Designing a nanobody against an ArnR1-like winged helix-turn-helix protein

The target is an ArnR1-like winged helix-turn-helix domain-containing protein from a Candidatus Bathyarchaeota archaeon.

Target sequence: MMSPRRSQLEIRLNILSAVRDGVDKPTRIMYAANMSWKPVQRILSHLVEQGLLEVRMNTESRQSKRLYVLTDKGANVIDYFEKAKEILSLEEVYAGD

Starting nanobody, numbered sequentially along its chain: QVQLQESGGGLVQAGGSLRLSCAASGTIFGRHVMGWYRQAPGKEREFVATITSLGYTNYADSVKGRFTISRDNAKNTVYLQMNSLKPEDTAVYYCAVILLNADSGIDVYFYWGQGTQVTVSS

Predicted structure:
């Protein structure tokens, strides 16, 4: 069950990170994101159109015909936010000064 | 329905260039991606390049730096500029339109052209 407190940015970053970690099938992404089918498919289509994911035809699996792959742009977005989180943690460490 | 017509294939010497074109006729509803796949004899069809309706591009590693995809939205046409061609690029090149329409109950759908032969001689 999806928490109503998750922001739309957090949801998208979680999906991108799951794909980076090898969760490439849309039903697996739905489960990893803790979302129902229709909302997750809308987000996936937006991420593909924005160039953050790519959809490819899967010829190796009879159970899933489509895979989602992280693009270089998608990887850069994840890296950018991970670096921002590190900076904020460093600022919290220095807050006693 | 989307109908795709490729052009620009042919025979070229290694190191040469070709420009492929693909015109999409009919109506493309909703979010979509246009692109190119290729298939060499005895191999599975493989991804080459895609471009989104917003202009974002993605390339297979084997063609990065040599191939450039572009689109003309007014003409619903996608192009593939292929430079520094190698014999390994010999294949039938297929234009693709990939529909991303989640609201229709169909997640992703691939439309294909008939293909155009590219032959790179050594």
């Amino acid at each position: 069950m999806m928490s109503p407190r998750r922001s739309q940015l957090e949801i998208r970053l979680n999906i991108l990170s799951a794909v980076r970690d090898g969760v490439d099938k849309p039903t697996r992404i739905m489960y990893a994101a803790n979302m129902s089918w229709k909302p997750v498919q809308r987000i996936l289509s937006h991420l593909v159109e924005q160039g953050l994911l790519e959809v490819r035809m899967n010829t190796e699996s009879r159970q899933s015909k489509r895979l989602y792959v992280l693009t270089d742009k998608g990887a850069n977005v994840i890296d950018y936010f991970e670096k921002a989180k590190e900076i904020l943690s460093l600022e919290e460490v220095y807050a006693g000064d | 329905q989307v109908q795709l017509q490729e052009s620009g294939g042919g025979l070229v010497q290694a190191g040469g260039s070709l420009r492929l074109s693909c015109a999409a006729s009919g109506t493309i509803f909703g979010r979509h991606v246009m692109g190119w796949y290729r298939q060499a004899p005895g191999k599975e069809r493989e991804f080459v390049a895609t471009i989104t309706s917003l202009g974002y591009t993605n390339y297979a590693d084997s063609v990065k730096g040599r191939f450039t995809i572009s689109r003309d939205n007014a003409k619903n046409t996608v192009y593939l500029q292929m430079n520094s061609l190698k014999p390994e690029d010999t294949a039938v090149y297929y234009c693709a339109v990939i529909l991303l329409n989640a609201d229709s109950g169909i997640d992703v759908y691939f439309y294909w052209g008939q293909g155009t032969q590219v032959t790179v001689s050594s």

Every structure and binding outcome described here is a computational prediction, not a measurement.

1. Problem: Do S53Y in CDR2 and D103E and Y109G in CDR3 affect how the starting nanobody binds? Solution: They seem to: predicted binding weakens. Binder S53 gives up its hydrogen bond to target E49, and the longer E103 fails to keep D103's salt bridge with target R42. G109 gains a backbone hydrogen bond to target R66, apparently too little compensation. The starting design remains the current lead.

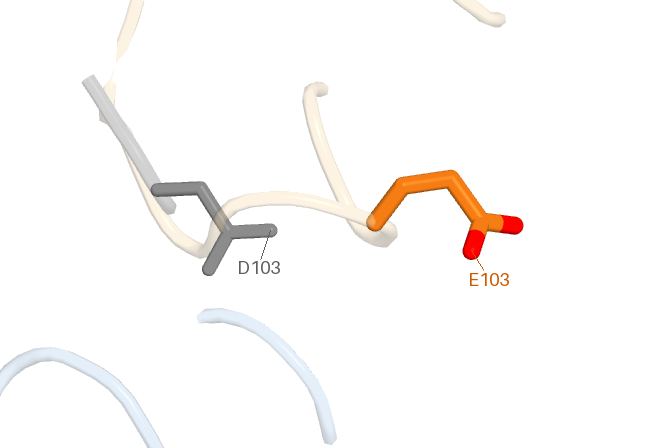
D103E, with the old binder laid onto the new pose, shows the old side chain in gray and the new in orange; target residues, blue in these close-ups, are too distant to be drawn. The close-ups each come from a single predicted structure, whose polar contacts are dashed; a bond that most other predictions lack is treated as absent in the text.

2. Problem: With R31Y in CDR1 and L100F and F110L in CDR3, would you expect a stronger or weaker binder? Solution: Much weaker, by prediction, with no reliable placement on the target. In the current lead, binder R31 forms a salt bridge with target E49, L100 rests against target S45 and V48, and F110 covers target R56 and M57. Tyrosine cannot replace arginine's charge, though any of the mutations could be responsible.

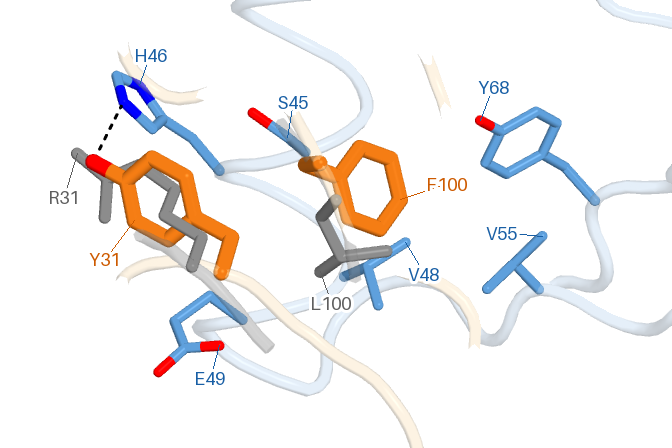
R31Y and L100F are shown with target S45, H46, V48, E49, V55 and Y68.

3. Problem: Could V33L in CDR1, with L100Y and Y109F in CDR3, cost the binder some grip? Solution: Yes, the predicted grip loosens. Binder L33 reaches target V48 more fully, Y100 adds contact with target E49, and position 109 stays unengaged. However, binder T52 loses its hold on E49, including a backbone hydrogen bond. The larger side chains may crowd this helix, and they are not kept.

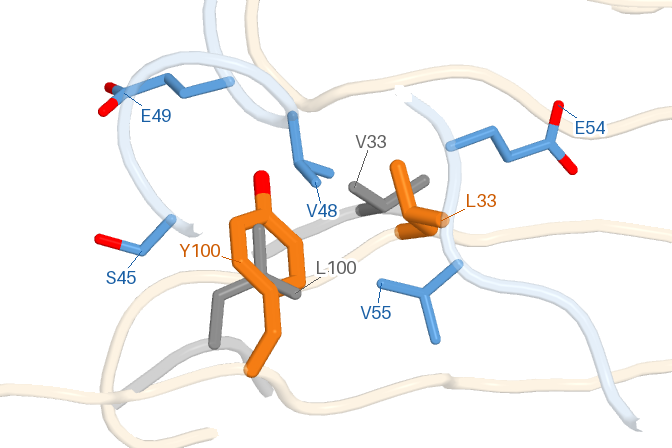
L100Y and V33L are shown with target S45, V48, E49, E54 and V55.

4. Problem: Do S53A and Y56D in CDR2, with F110D in CDR3, affect binding? Solution: They seem to: predicted binding weakens sharply, and no dependable complex emerges. Alanine cannot make binder S53's hydrogen bond to target E49. The aspartates remove rings that lie against target Q50, G51 and K73 (binder Y56) and target R56 and M57 (binder F110). These losses cannot be separated, and the current lead stands.

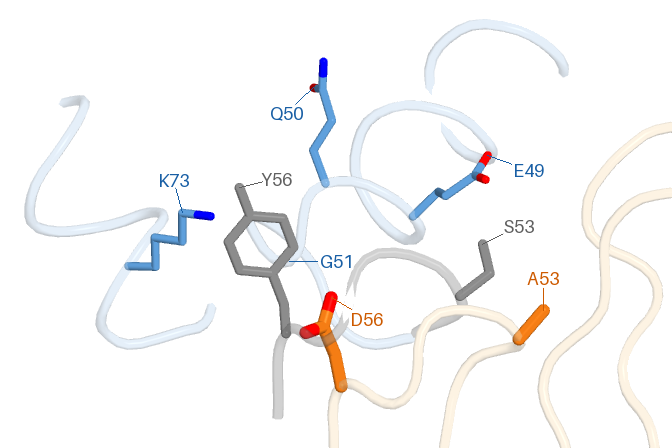
Y56D and S53A are shown with target E49, Q50, G51 and K73.

5. Problem: If H32N in CDR1 and I106V and F110E in CDR3 were made, would you call the result stronger or weaker? Solution: Stronger, as modelled. Binder positions 32 and 106 make no lasting contact before or after. E110 leaves target R56 but keeps M57, reaches K65 and forms a salt bridge with R66. An acid plausibly suits these basic neighbors, although the gain belongs to the whole set. Binder framework residues Y37 and R45 also engage target T59. This variant becomes the current lead.

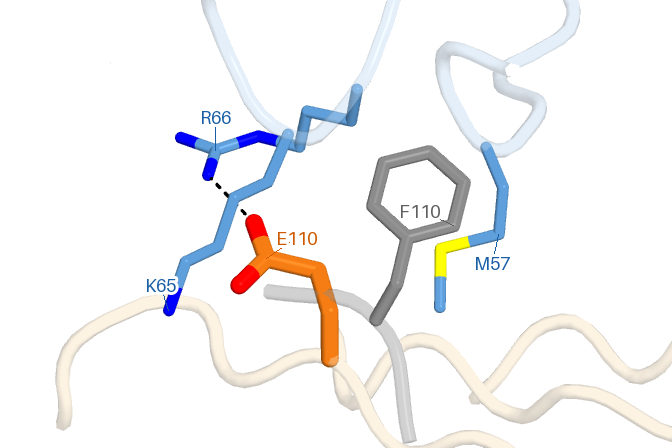
F110E is shown with target M57, K65 and R66, the old binder laid onto the new pose.

6. Problem: Could V33T in CDR1, Y56F in CDR2 and G105Y in CDR3 cost the binder some grip? Solution: Yes, the predicted grip loosens greatly, leaving the pose uncertain. Threonine adds polarity where binder V33 meets hydrophobic target V55, and F56 lacks tyrosine's hydroxyl beside target Q50 and G51. Replacing flexible binder G105 may disturb its backbone hydrogen bond to target K38. None is carried forward.

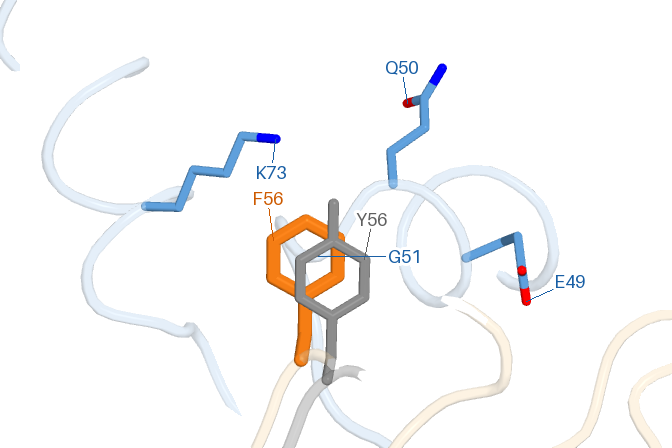
Y56F is shown with target E49, Q50, G51 and K73.

7. Problem: Does T50N in CDR2 affect how the binder binds? Solution: It seems to: predicted binding improves. Binder T50 only grazes the target strand at E54, V55 and R56. Asparagine hydrogen-bonds to both E54 and the V55 backbone, probably because its amide reaches farther and can both donate and accept. This mutation comes alone, so it earns the credit and joins the current lead.

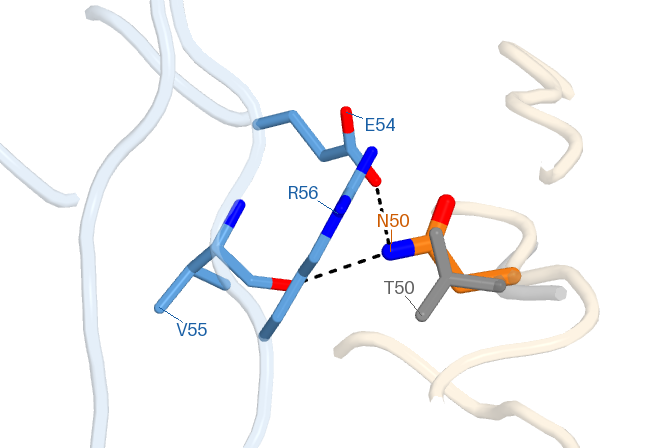
T50N is shown with target E54, V55 and R56.

8. Problem: Would N50S and Y56Q in CDR2, with Y111F in CDR3, make a stronger or weaker binder? Solution: Neither; predicted binding is comparable. Binder S50 loses asparagine's hydrogen bonds, Q56 retains only the contact with target G51, and position 111 still just brushes target M57. A new backbone hydrogen bond from binder L99 to target R66 may compensate, but the contacts do not fully explain the tie. The current lead stays.

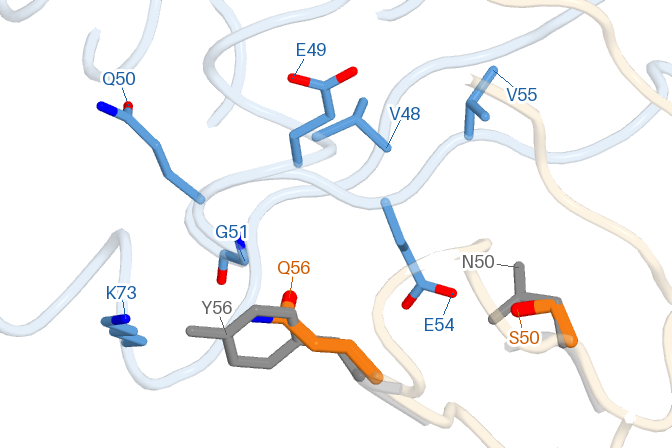
Y56Q and N50S are shown with target V48, E49, Q50, G51, E54, V55 and K73.

9. Problem: Could F29S in CDR1, L54G in CDR2 and S104G in CDR3 cost the binder some grip? Solution: No, the predicted grip tightens. Binder position 54 loses its contact with target E49, while 29 and 104 have no steady partner either way. The gains appear elsewhere: binder Y56 hydrogen-bonds to the target Q50 backbone, and V106 settles against target K38, Q41 and R42. Smaller residues may let the loops reseat. This variant becomes the current lead.

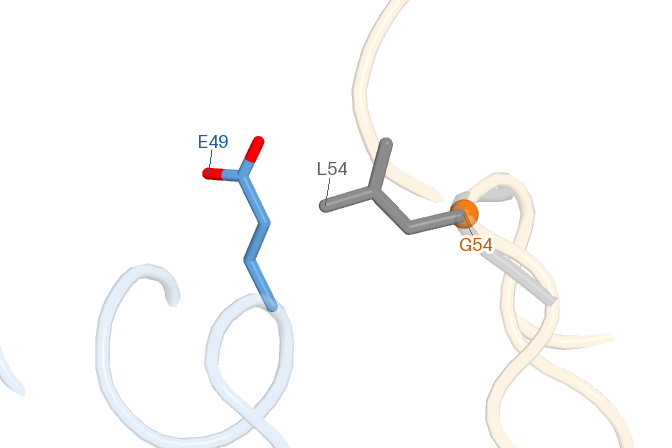
L54G is shown with target E49.

10. Problem: Do V106D, V108P and E110Y, all in CDR3, affect binding? Solution: They seem to: predicted binding weakens greatly. Binder D106 trades broader helix contact for a salt bridge with target K38, and P108 still touches target R66. Y110 hydrogen-bonds to R66 but cannot pair with its charge. That lost salt bridge is a plausible cause, though proline may also constrain the loop. The current lead is unchanged.

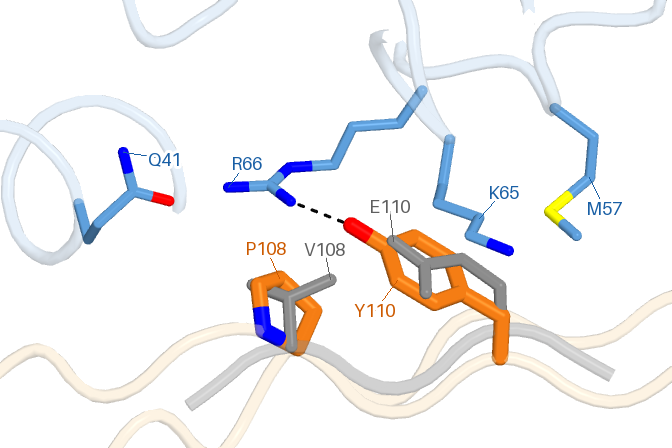
E110Y and V108P are shown with target Q41, M57, K65 and R66.

11. Problem: With A96K, L100I and Y111D in CDR3, would you expect a stronger or weaker binder? Solution: Much weaker in the prediction, which finds no trustworthy pose. Binder A96 sits against target M57 and Y111 skims it, so two charges arrive near a hydrophobic side chain. Isoleucine also moves the branch point where binder L100 meets target V48. Either disturbance could matter, and the variant is dropped.

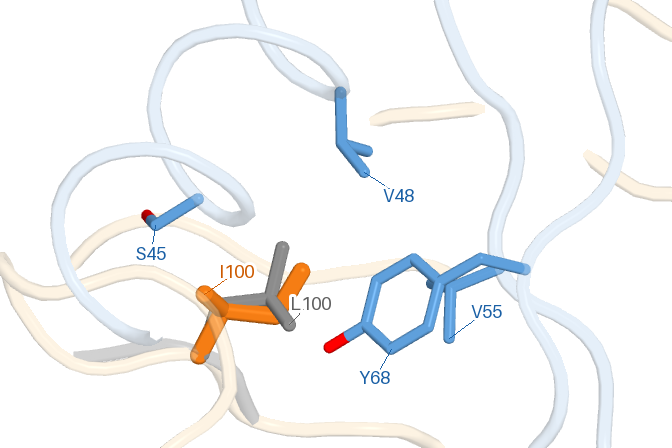
L100I is shown with target S45, V48, V55 and Y68, the variant laid onto the earlier design's pose.

12. Problem: Could Y56H in CDR2 cost the binder some grip? Solution: No, the predicted grip stays about as before. Histidine still lies against target Q50 and G51. It replaces tyrosine's hydrogen bonds to target K73 and the Q50 backbone with one to the E49 backbone. Another polar ring therefore seems sufficient, and the K73 bond dispensable. The current lead keeps Y56.

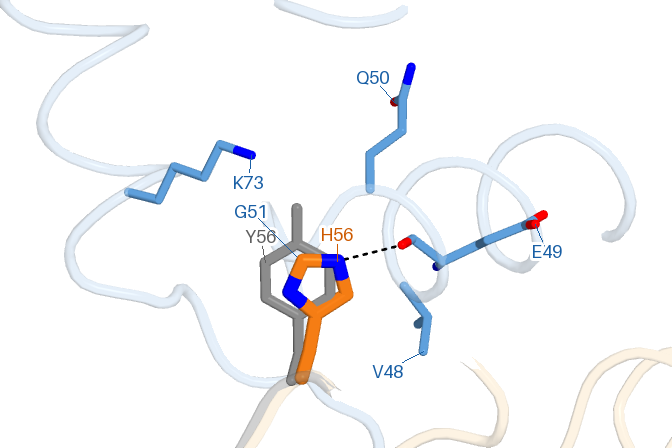
Y56H is shown with target V48, E49, Q50, G51 and K73.

13. Problem: Do N50T in CDR2 and V106I and E110F in CDR3 affect binding? Solution: They seem to: predicted binding falls steeply, and the pose shifts. All three restore starting residues. Binder T50 loses the hydrogen bonds to target E54 and V55, and I106 only grazes target Q41. F110 spreads over target V55, R56, M57 and R66 without a salt bridge. Broad contact apparently cannot offset the combined losses, so the current lead holds.

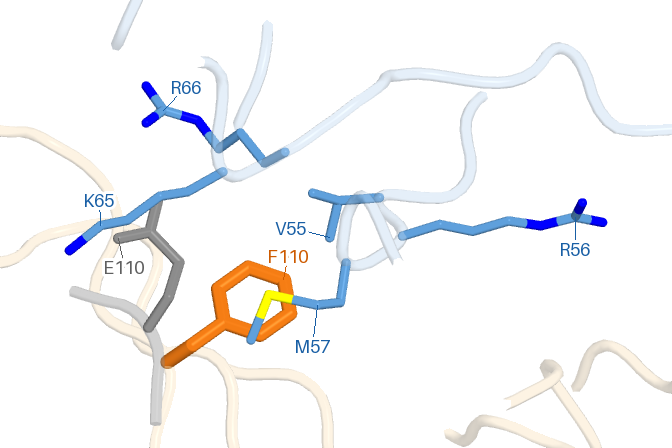
E110F is shown with target V55, R56, M57, K65 and R66.

14. Problem: If E110A were made in CDR3, would you call the result stronger or weaker? Solution: Far weaker, as computed. Alanine still touches target M57 but loses K65 and the salt bridge with R66. The pose shifts, and binder V106 moves from target K38 toward T27 and W37. This lone mutation shows that the glutamate matters to the prediction, probably by anchoring CDR3. E110 stays.

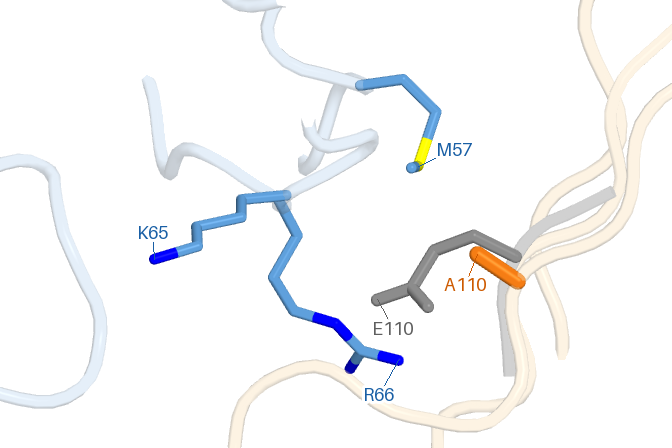
E110A is shown with target M57, K65 and R66.

15. Problem: Could R31T in CDR1, with I98Q and L100F in CDR3, cost the binder some grip? Solution: Yes, the predicted grip loosens considerably. Binder T31 loses arginine's salt bridge with target E49 and hydrogen bonds to S45 and H46. Q98 puts an amide against hydrophobic target V55 and M57 and lets go of R56. F100 extends from target V48 to S45, V55 and Y68, but this does not rescue the variant, which is set aside.

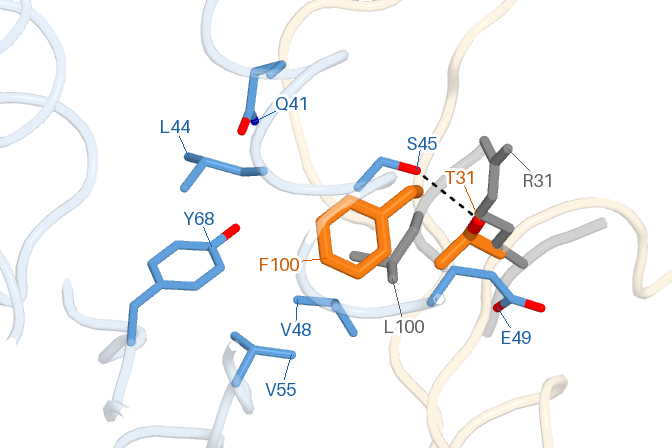
L100F and R31T are shown with target Q41, L44, S45, V48, E49, V55 and Y68.

16. Problem: Do Y56F in CDR2 and L100G and V106I in CDR3 affect binding? Solution: They seem to: predicted binding weakens drastically, with no settled pose. Binder F56 cannot hydrogen-bond through its side chain to target Q50 or K73, and G100 has no side chain to cover target V48. I106 adds bulk beside target K38, Q41 and R42. The blame cannot be divided, and the current lead remains.

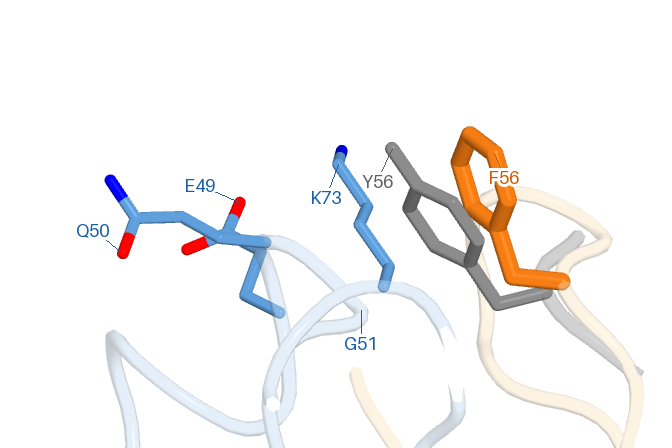
Y56F is shown with target E49, Q50, G51 and K73, the variant laid onto the earlier design's pose.

17. Problem: Would S29T in CDR1, N58S in CDR2 and V106D in CDR3 make a stronger or weaker binder? Solution: Neither; the prediction is comparable. Binder position 29 stays unengaged, and S58 gains a hydrogen bond to target E54 as N50 loses its own. Binder D106 leaves target Q41 but touches K38 and forms a salt bridge with R42. Its tolerance here suggests that V106D alone does not explain variant 10. The current lead stays.

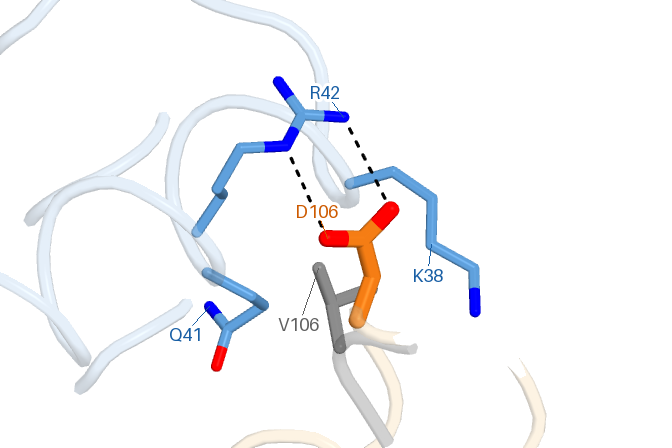
V106D is shown with target K38, Q41 and R42.

The best design is variant 9, which carries F29S, H32N, T50N, L54G, S104G, I106V and F110E. It is predicted to bind far better than the start, with a confidently modelled interface.

Final sequence: QVQLQESGGGLVQAGGSLRLSCAASGTISGRNVMGWYRQAPGKEREFVANITSGGYTNYADSVKGRFTISRDNAKNTVYLQMNSLKPEDTAVYYCAVILLNADGGVDVYEYWGQGTQVTVSS

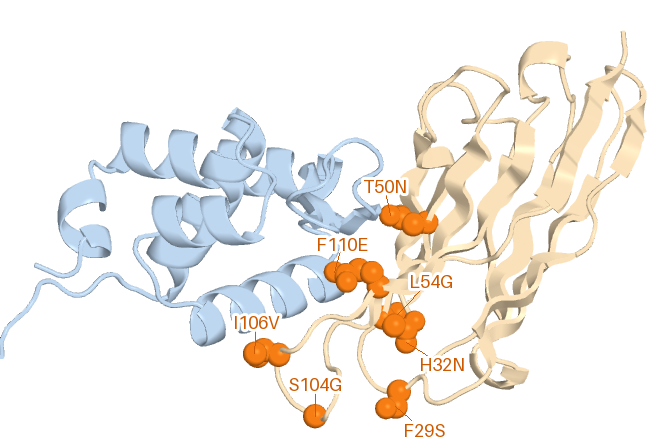
The whole final complex shows the target in pale blue and the binder in pale orange, with side chains that differ from the start as orange spheres.

The predictions favor a binder with well-placed polar groups around a hydrophobic center. Single mutations give the firmest advice: glutamate at binder 110 to pair with target R66, asparagine at 50 to hydrogen-bond with the target strand at E54 and V55, and tyrosine or histidine at 56 against target Q50 and G51.

Combined mutations suggest keeping binder R31 opposite target S45, H46 and E49, and L100 against target V48. They also favor nonpolar binder V33, A96 and I98 over target V55 and M57, beside which framework residues Y37 and W112 cover target M57 and T59. Binder 106 seems to accept valine or aspartate near target K38 and R42, and the small residues at 29, 54 and 104 are favored as a group.

The predictions argue against removing the charge at binder 110 or 31, placing phenylalanine at 56, or adding charges beside target M57. They also discourage enlarging side chains merely to touch more of the target: aromatic rings at binder 100 reach farther, yet appear only in variants predicted to bind less well.